Q: What surface of the target does the binder cover?

A: A mostly helical patch, formed by stretches near both ends of the chain, where hydrophobic side chains lie among charged ones. The target is an ArnR1-like winged helix-turn-helix domain-containing protein from Sulfolobaceae. All structures and binding outcomes here are computed, not measured.

Q: The target sequence, possibly a single domain, is: MSKELKGIPMYKILAYLRKKREAKTIIEISEGANIPYNTVRDNIYKLMALGAVTYADGKYIITEKGEQILNEFIKQIESLKELVNP

The starting 63-residue minibinder is: NPPSSSLSPAELLAKAIDVFSAYVKGDPDGEEKLAEFYEESSEEEFDAALDRLIELVEEMLAQ

The predicted pose of the binder on its target:
Amino acid sequence: MSKELKGIPMYKILAYLRKKREAKTIIEISEGANIPYNTVRDNIYKLMALGAVTYADGKYIITEKGEQILNEFIKQIESLKELVNP
Amino acid sequence: NPPSSSLSPAELLAKAIDVFSAYVKGDPDGEEKLAEFYEESSEEEFDAALDRLIELVEEMLAQ
């Protein structure tokens, strides 16, 4: 059984939701992104607090803000990539 | 089982960056690359490298 990826789950959830472009339950996110249920629940709360994900009728969907956060993360990880692999 | 890789912490970080960037960008093989990295490293090496990656990126974003 794979270990929980600490510090990673938030961005895995965002990437999954952007790829799917539709509202998903915590169970669906857990199975689709291969993240333990409680980890998804805890990180979805953080994402909602950031405005990155919105909730309706038991389902969560990425917002425009969430797409901006993910795009900025990608930009920074690419900068970091150049730093360690010039 | 000896350490699953002979990579230094810096080399493990560089691998994590390559692999996780492919994943978050939605590359078709991103999930495969992430799983392969997990299999090629120890669980502790994998977790540490990805945690370090996130710490660095979040520090950069907080600037």

How do they meet?

A: Through binder helices 1 and 3, whose F20, V24, I54 and V57 gather around target F73. Binder D18 and K25 form salt bridges with target K81 and E78, respectively. Each trial changes the baseline, meaning the best binder so far.

Q: Does E43->L/L61->V outperform the starting design?

A: No, it is predicted to underperform. In helix 3, L61 rests against target E72 and Q76, whereas the shorter valine only grazes target Y11. Lost reach may matter, but position 43 changes too, though it has no stable contact either way.

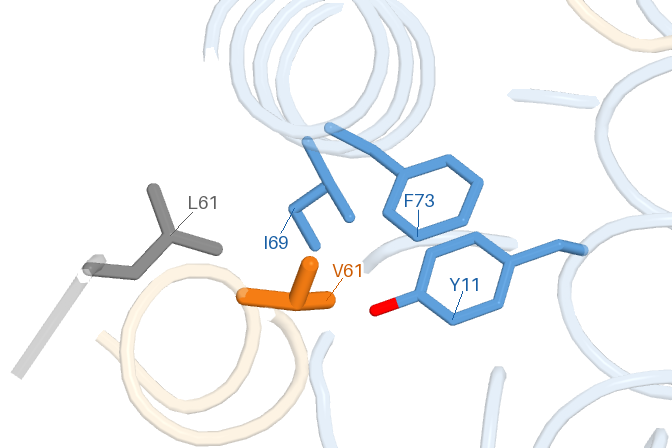
L61->V near target Y11, I69 and F73, with the old binder overlaid on the new pose, the old side chain gray, the new orange and target residues blue. Throughout, dashed lines are the polar contacts of just the one model drawn; the description keeps to bonds found in a majority of the models.

Q: Is L34->D/E43->M likely to strengthen binding?

A: No, it probably weakens it greatly. L34, in helix 2, only brushes target K12, and the variant cannot be placed reliably. A charge replacing leucine might disturb the binder's own packing.

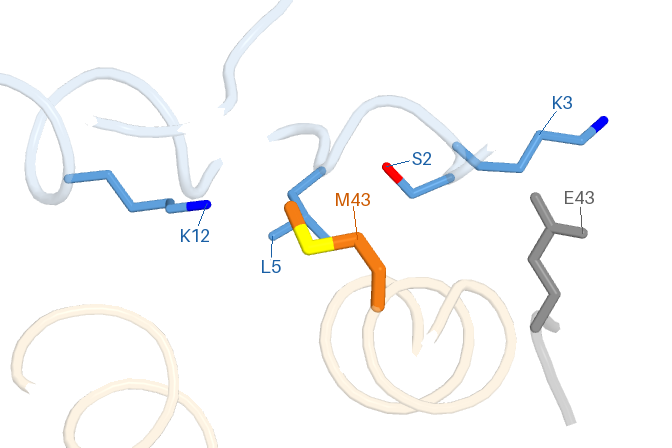
E43->M overlaid on the earlier pose, with target S2, K3, L5 and K12.

Q: Is the interaction likely to be reinforced by Y23->Q/I54->A?

A: No, it is likely to be badly undermined. Position 23 loses target K12, and position 54 goes from nestling among target G7, I8, Y11 and F73 to skimming G7. The binder shifts, and helix 1 loses contacts with target I77 and V84. Either loss of bulk could be responsible.

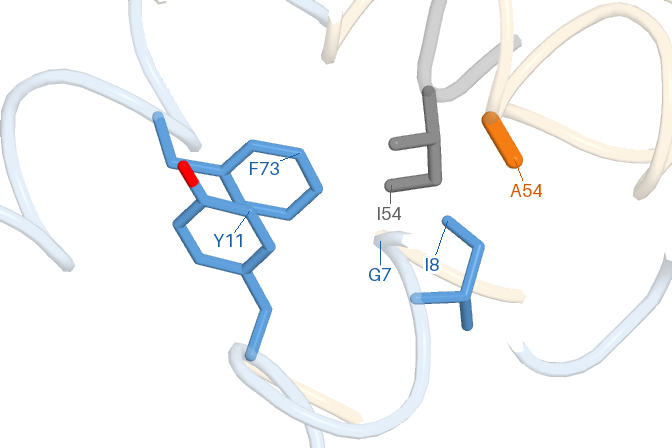
I54->A with target G7, I8, Y11 and F73.

Q: How does E43->D fare against the baseline?

A: It fares worse in the prediction. Neither residue holds a contact with the target, so the contacts do not explain this. Aspartate's poorer fit in helices is one possibility.

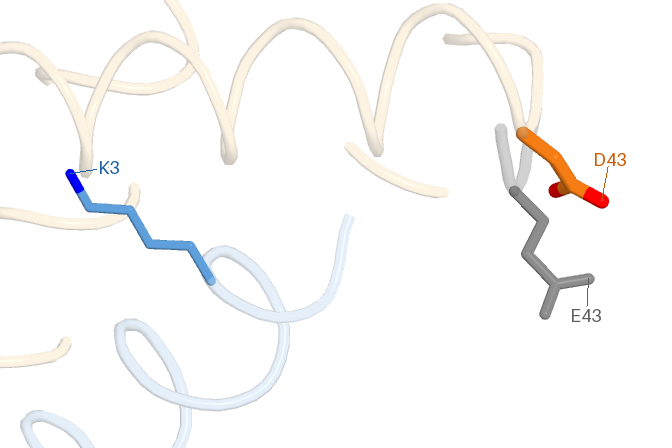
E43->D with target K3.

Q: Is Y23->I an improvement?

A: No, it is a large predicted step backward. The helix 1 tyrosine lies against target K12, and with isoleucine no dependable binding arrangement emerges. A flat ring may suit the lysine's long side chain better than a short, branched group does.

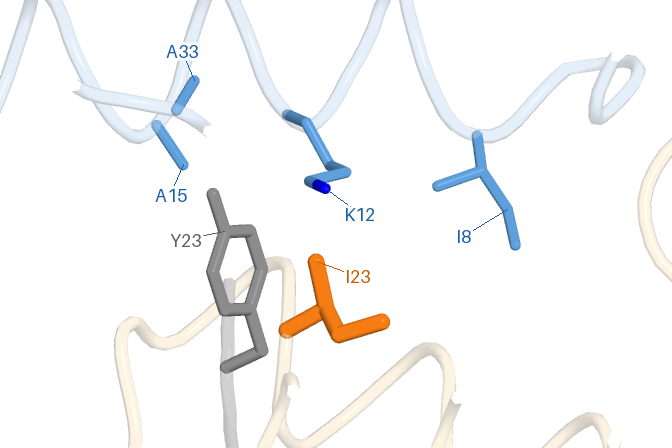
Y23->I with target I8, K12, A15 and A33.

Q: Does F20->W/V57->Q sacrifice binding strength?

A: Yes, a great deal of predicted strength. F20 sits among target I8, Y11, K12, F73 and I77, and V57 shares the last two. The variant's placement is uncertain. Tryptophan may crowd this hydrophobic center, or glutamine may be too polar for it.

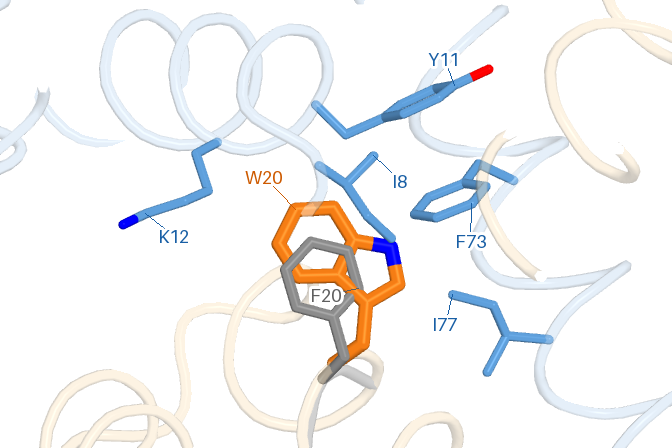
F20->W with target I8, Y11, K12, F73 and I77.

Q: Does L53->M outperform the baseline?

A: Yes, it is predicted to, and it becomes the baseline. Both side chains reach from helix 3 to target I77, so no new contact explains the gain. Flexible methionine may simply fit more comfortably.

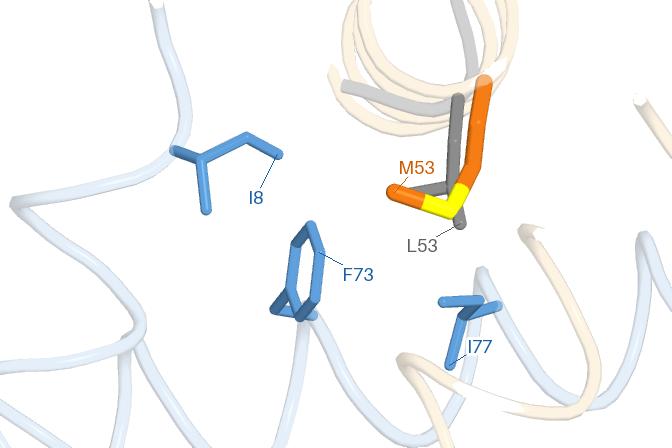
L53->M with target I8, F73 and I77.

Q: Is V24->R/F46->Y likely to strengthen binding?

A: No, it probably weakens it sharply. V24 tucks against target A15, F73 and I74, while F46 just grazes target L5. The variant has no reliable placement, plausibly because a long, charged arginine cannot use valine's hydrophobic niche.

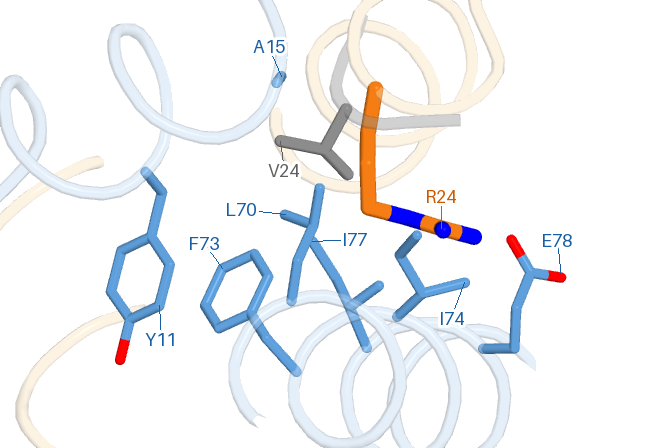
V24->R overlaid on the earlier pose, with target A15, F73 and I74.

Q: Is the interaction likely to be reinforced by K25->A/Y38->R?

A: No, likely undermined. Alanine gives up K25's salt bridge to target E78 and most of its contact with target I74. Position 38 loses only a faint touch on target K3, making the lysine the likelier cause.

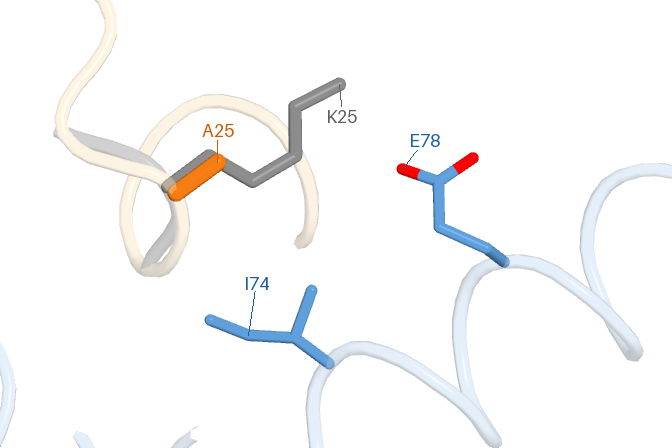
K25->A with target I74 and E78.

Q: How does V24->R/F46->K fare?

A: Far worse, by prediction, and again the complex is unresolved. Arginine replacing the valine beside target F73 is the common suspect, but both trials also alter F46, so neither isolates it.

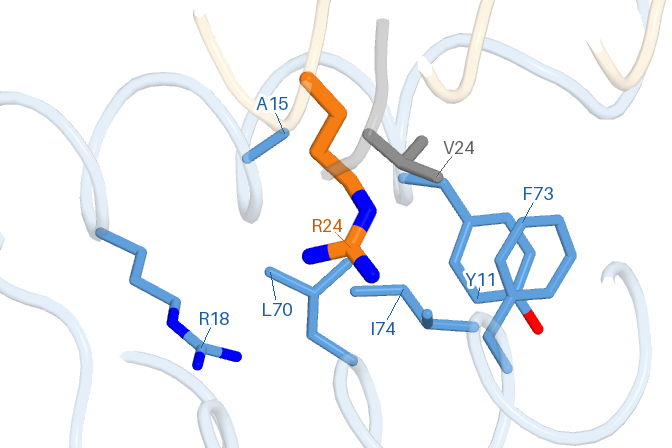
V24->R overlaid on the earlier pose, with target A15, R18, F73 and I74.

Q: Is Y38->W/M53->W an improvement?

A: No, it is a major computed setback. Y38 hardly meets target K3, M53 leans on target I77, and the variant finds no convincing position. Tryptophan may be too bulky at either site.

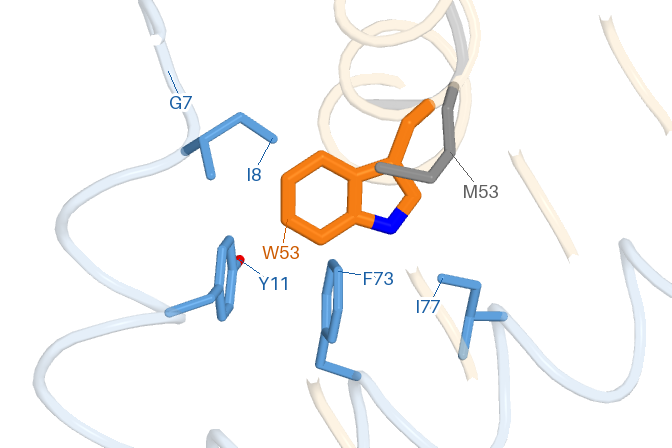
M53->W overlaid on the earlier pose, with target I8, F73 and I77.

Q: Does I17->T/L61->M sacrifice binding strength?

A: No, predicted strength improves, and both changes join the baseline. Threonine keeps isoleucine's contacts with target L80, K81 and V84, while methionine adds target F73 to E72 and Q76. Binder L13 now meets target V84, and hydrogen bonds link binder S21 to target E78 and the binder's A14 backbone to target N85. A smaller residue 17 may let helix 1 settle, but the credit cannot be divided.

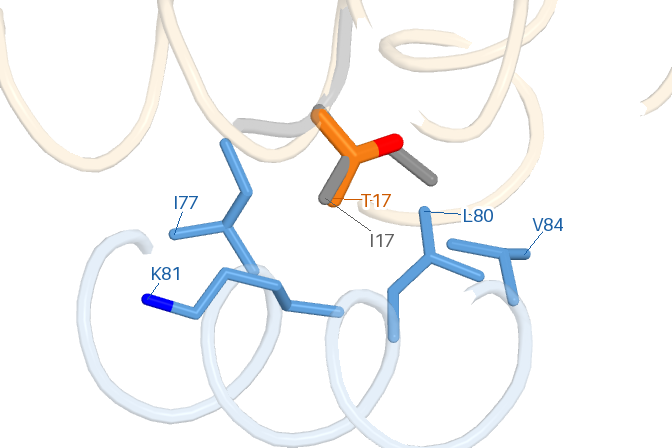
I17->T with target I77, L80, K81 and V84.

Q: Does E43->S/M61->L outperform the baseline?

A: No, it is expected to underperform. Position 61 loses target F73, and binder V57 loses target Q76 and L80, although binder Y23 gains contacts. This fits a preference for methionine at 61, but the noncontacting position 43 may contribute.

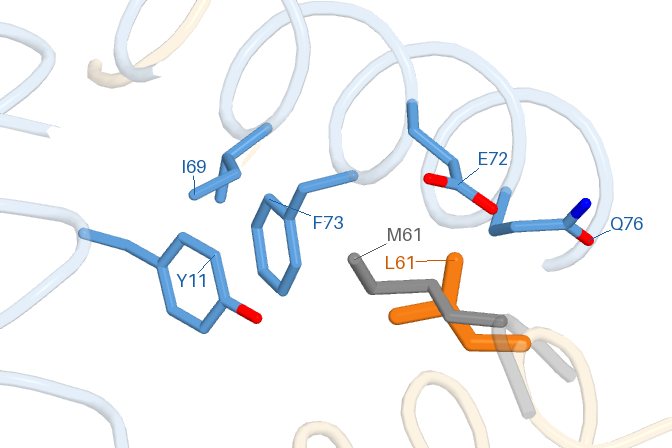
M61->L with target E72, F73 and Q76.

Q: Is L50->M/D51->N likely to strengthen binding?

A: Yes, likely, and both helix 3 changes carry forward. Position 50 stays against target I8. Where aspartate only skims target L5 and K6, asparagine rests on L5 and hydrogen-bonds to the K6 backbone. Binder F46 also closes onto target L5. The amide's ability to donate a hydrogen bond may explain the gain, though neither change is tested alone.

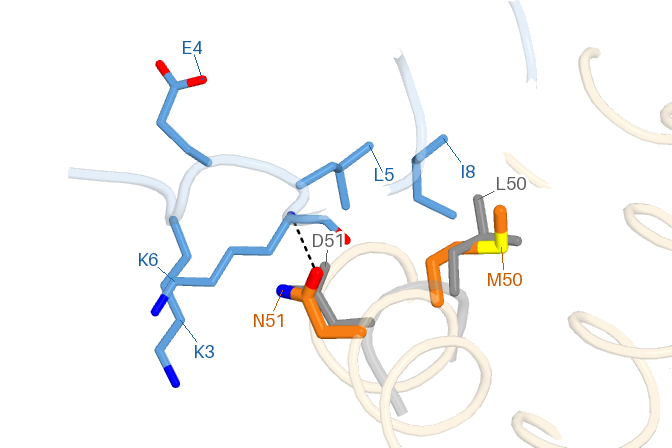
L50->M/D51->N with target L5, K6 and I8.

Q: Is the interaction likely to be reinforced by F20->L/Y23->K?

A: No, it is predicted to be severely undermined. Helix 1 gives up two rings, one seated among target I8, Y11, K12, F73 and I77, the other alongside K12, and no trustworthy complex results. Leucine may underfill the central pocket, and lysine may repel target K12.

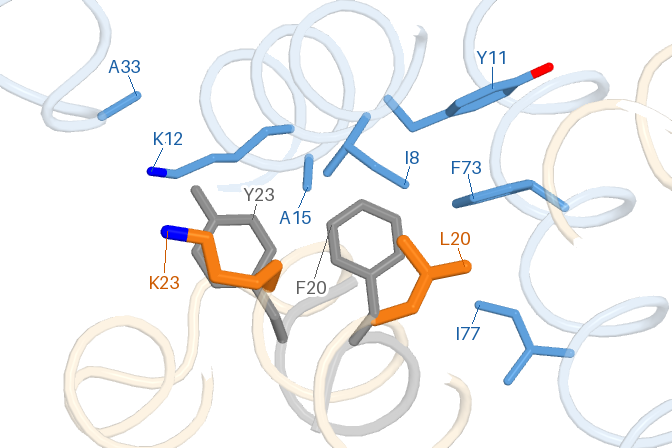
F20->L/Y23->K with target I8, Y11, K12, F73 and I77.

Q: How does D47->P/V57->R fare against the baseline?

A: It is computed to fare much worse. Arginine hydrogen-bonds to target Y11 and Q76, but binder positions 20, 21 and 57 all lose target I77. Proline retains little of D47's contact with target L5 and may distort helix 3. The new polar bonds apparently cannot compensate.

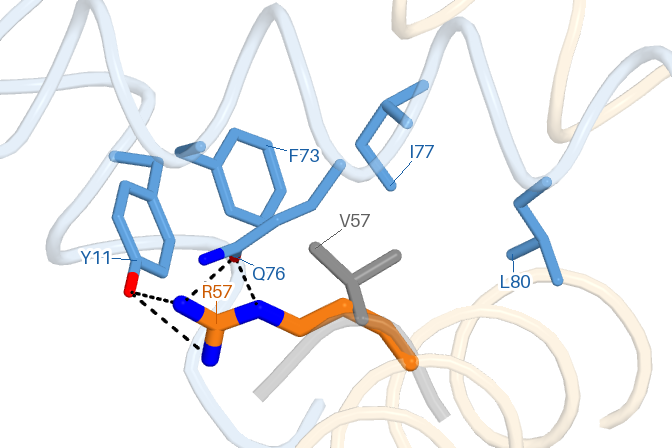
V57->R with target Y11, F73, Q76, I77 and L80.

Q: Is I54->M an improvement?

A: No, it is predicted to be on par, so isoleucine stays. Methionine keeps target I8, Y11 and F73 and adds G7. Elsewhere, binder Y23 and V57 gain contacts, while binder F46 leaves target L5 and binder E58 loses its hydrogen bond to target Y11. The site seems to accept either sizable hydrophobic side chain.

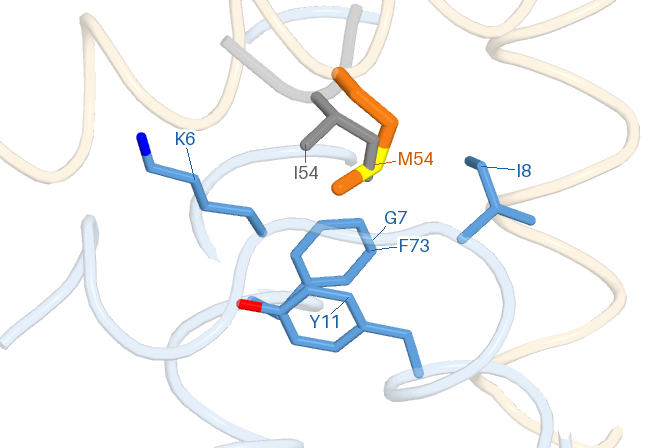
I54->M with target G7, I8, Y11 and F73.

Q: Does D18->E sacrifice binding strength?

A: No, predicted strength is roughly preserved, and the baseline keeps aspartate. The longer glutamate only brushes target K81 instead of forming a salt bridge, which suggests that this charge pair contributes little.

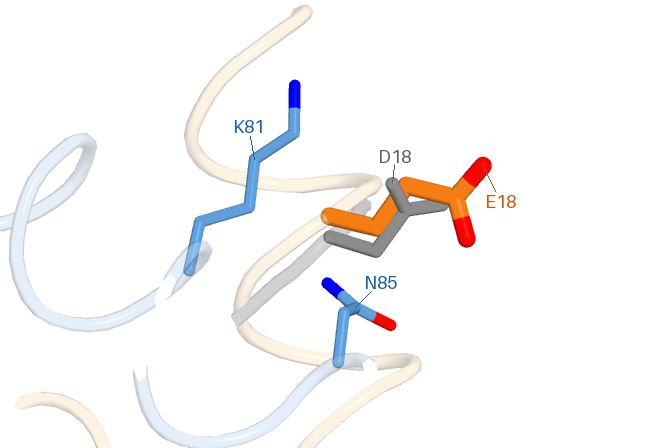
D18->E with target K81 and N85.

Q: Does E31->W/L56->I outperform the baseline?

A: No, it is predicted to underperform. Position 31, in helix 2, trades glancing contacts with target K19 and G32 for equally faint ones with A33 and N34, and position 56 stays on target L80. Binder N51 loses its hydrogen bond to the target K6 backbone, which may account for the decline, though it is unclear which change causes that.

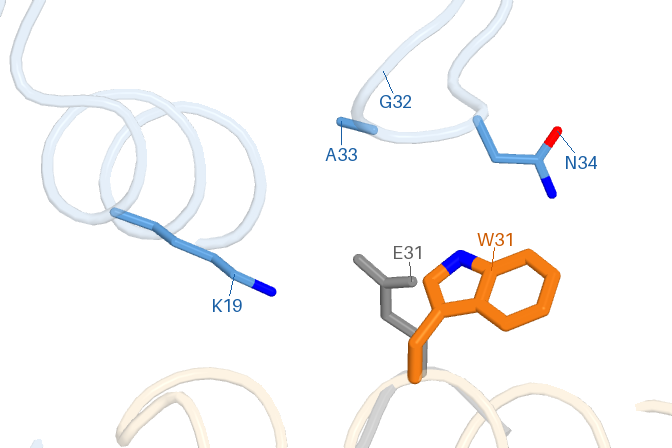
E31->W with target K19, G32, A33 and N34.

Q: Which design is best overall?

A: The one carrying I17->T/L50->M/D51->N/L53->M/L61->M. It is predicted to bind far better than the start, with a confidently modelled interface.

Its sequence is: NPPSSSLSPAELLAKATDVFSAYVKGDPDGEEKLAEFYEESSEEEFDAAMNRMIELVEEMMAQ

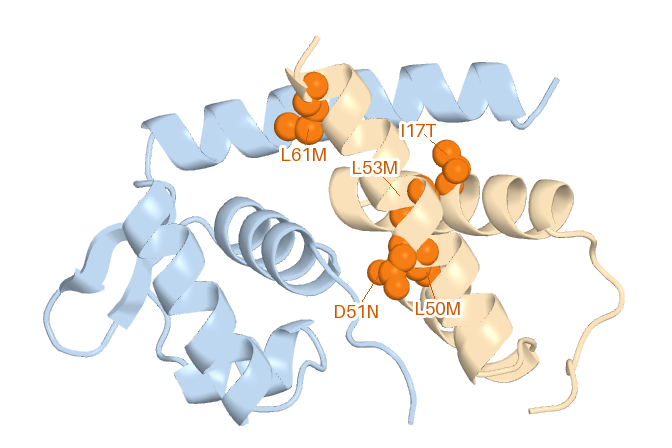
The final complex, with the target pale blue, the binder pale orange and side chains that differ from the start as orange spheres.

Q: What does this target want from a binder?

A: The predictions favor a closely fitted hydrophobic center over target I8, Y11, F73 and I77. On the binder, that means phenylalanine at 20, compact valines at 24 and 57, methionine at 53, and isoleucine or methionine at 54, with the ring of Y23 alongside target K12.

Around that center, they favor binder K25 paired with target E78, N51 bonding to the target K6 backbone, a small threonine at 17, and flexible methionines at 50 and 61, although the evidence for each comes from paired changes. The salt bridge from binder D18 appears dispensable, whereas binder E43 is best kept despite having no lasting contact.

They disfavor losing the ring at 23, and also variants that put charged or polar side chains in the center, shrink its residues or crowd it with tryptophan. New hydrogen bonds appear worthwhile only when the hydrophobic packing survives.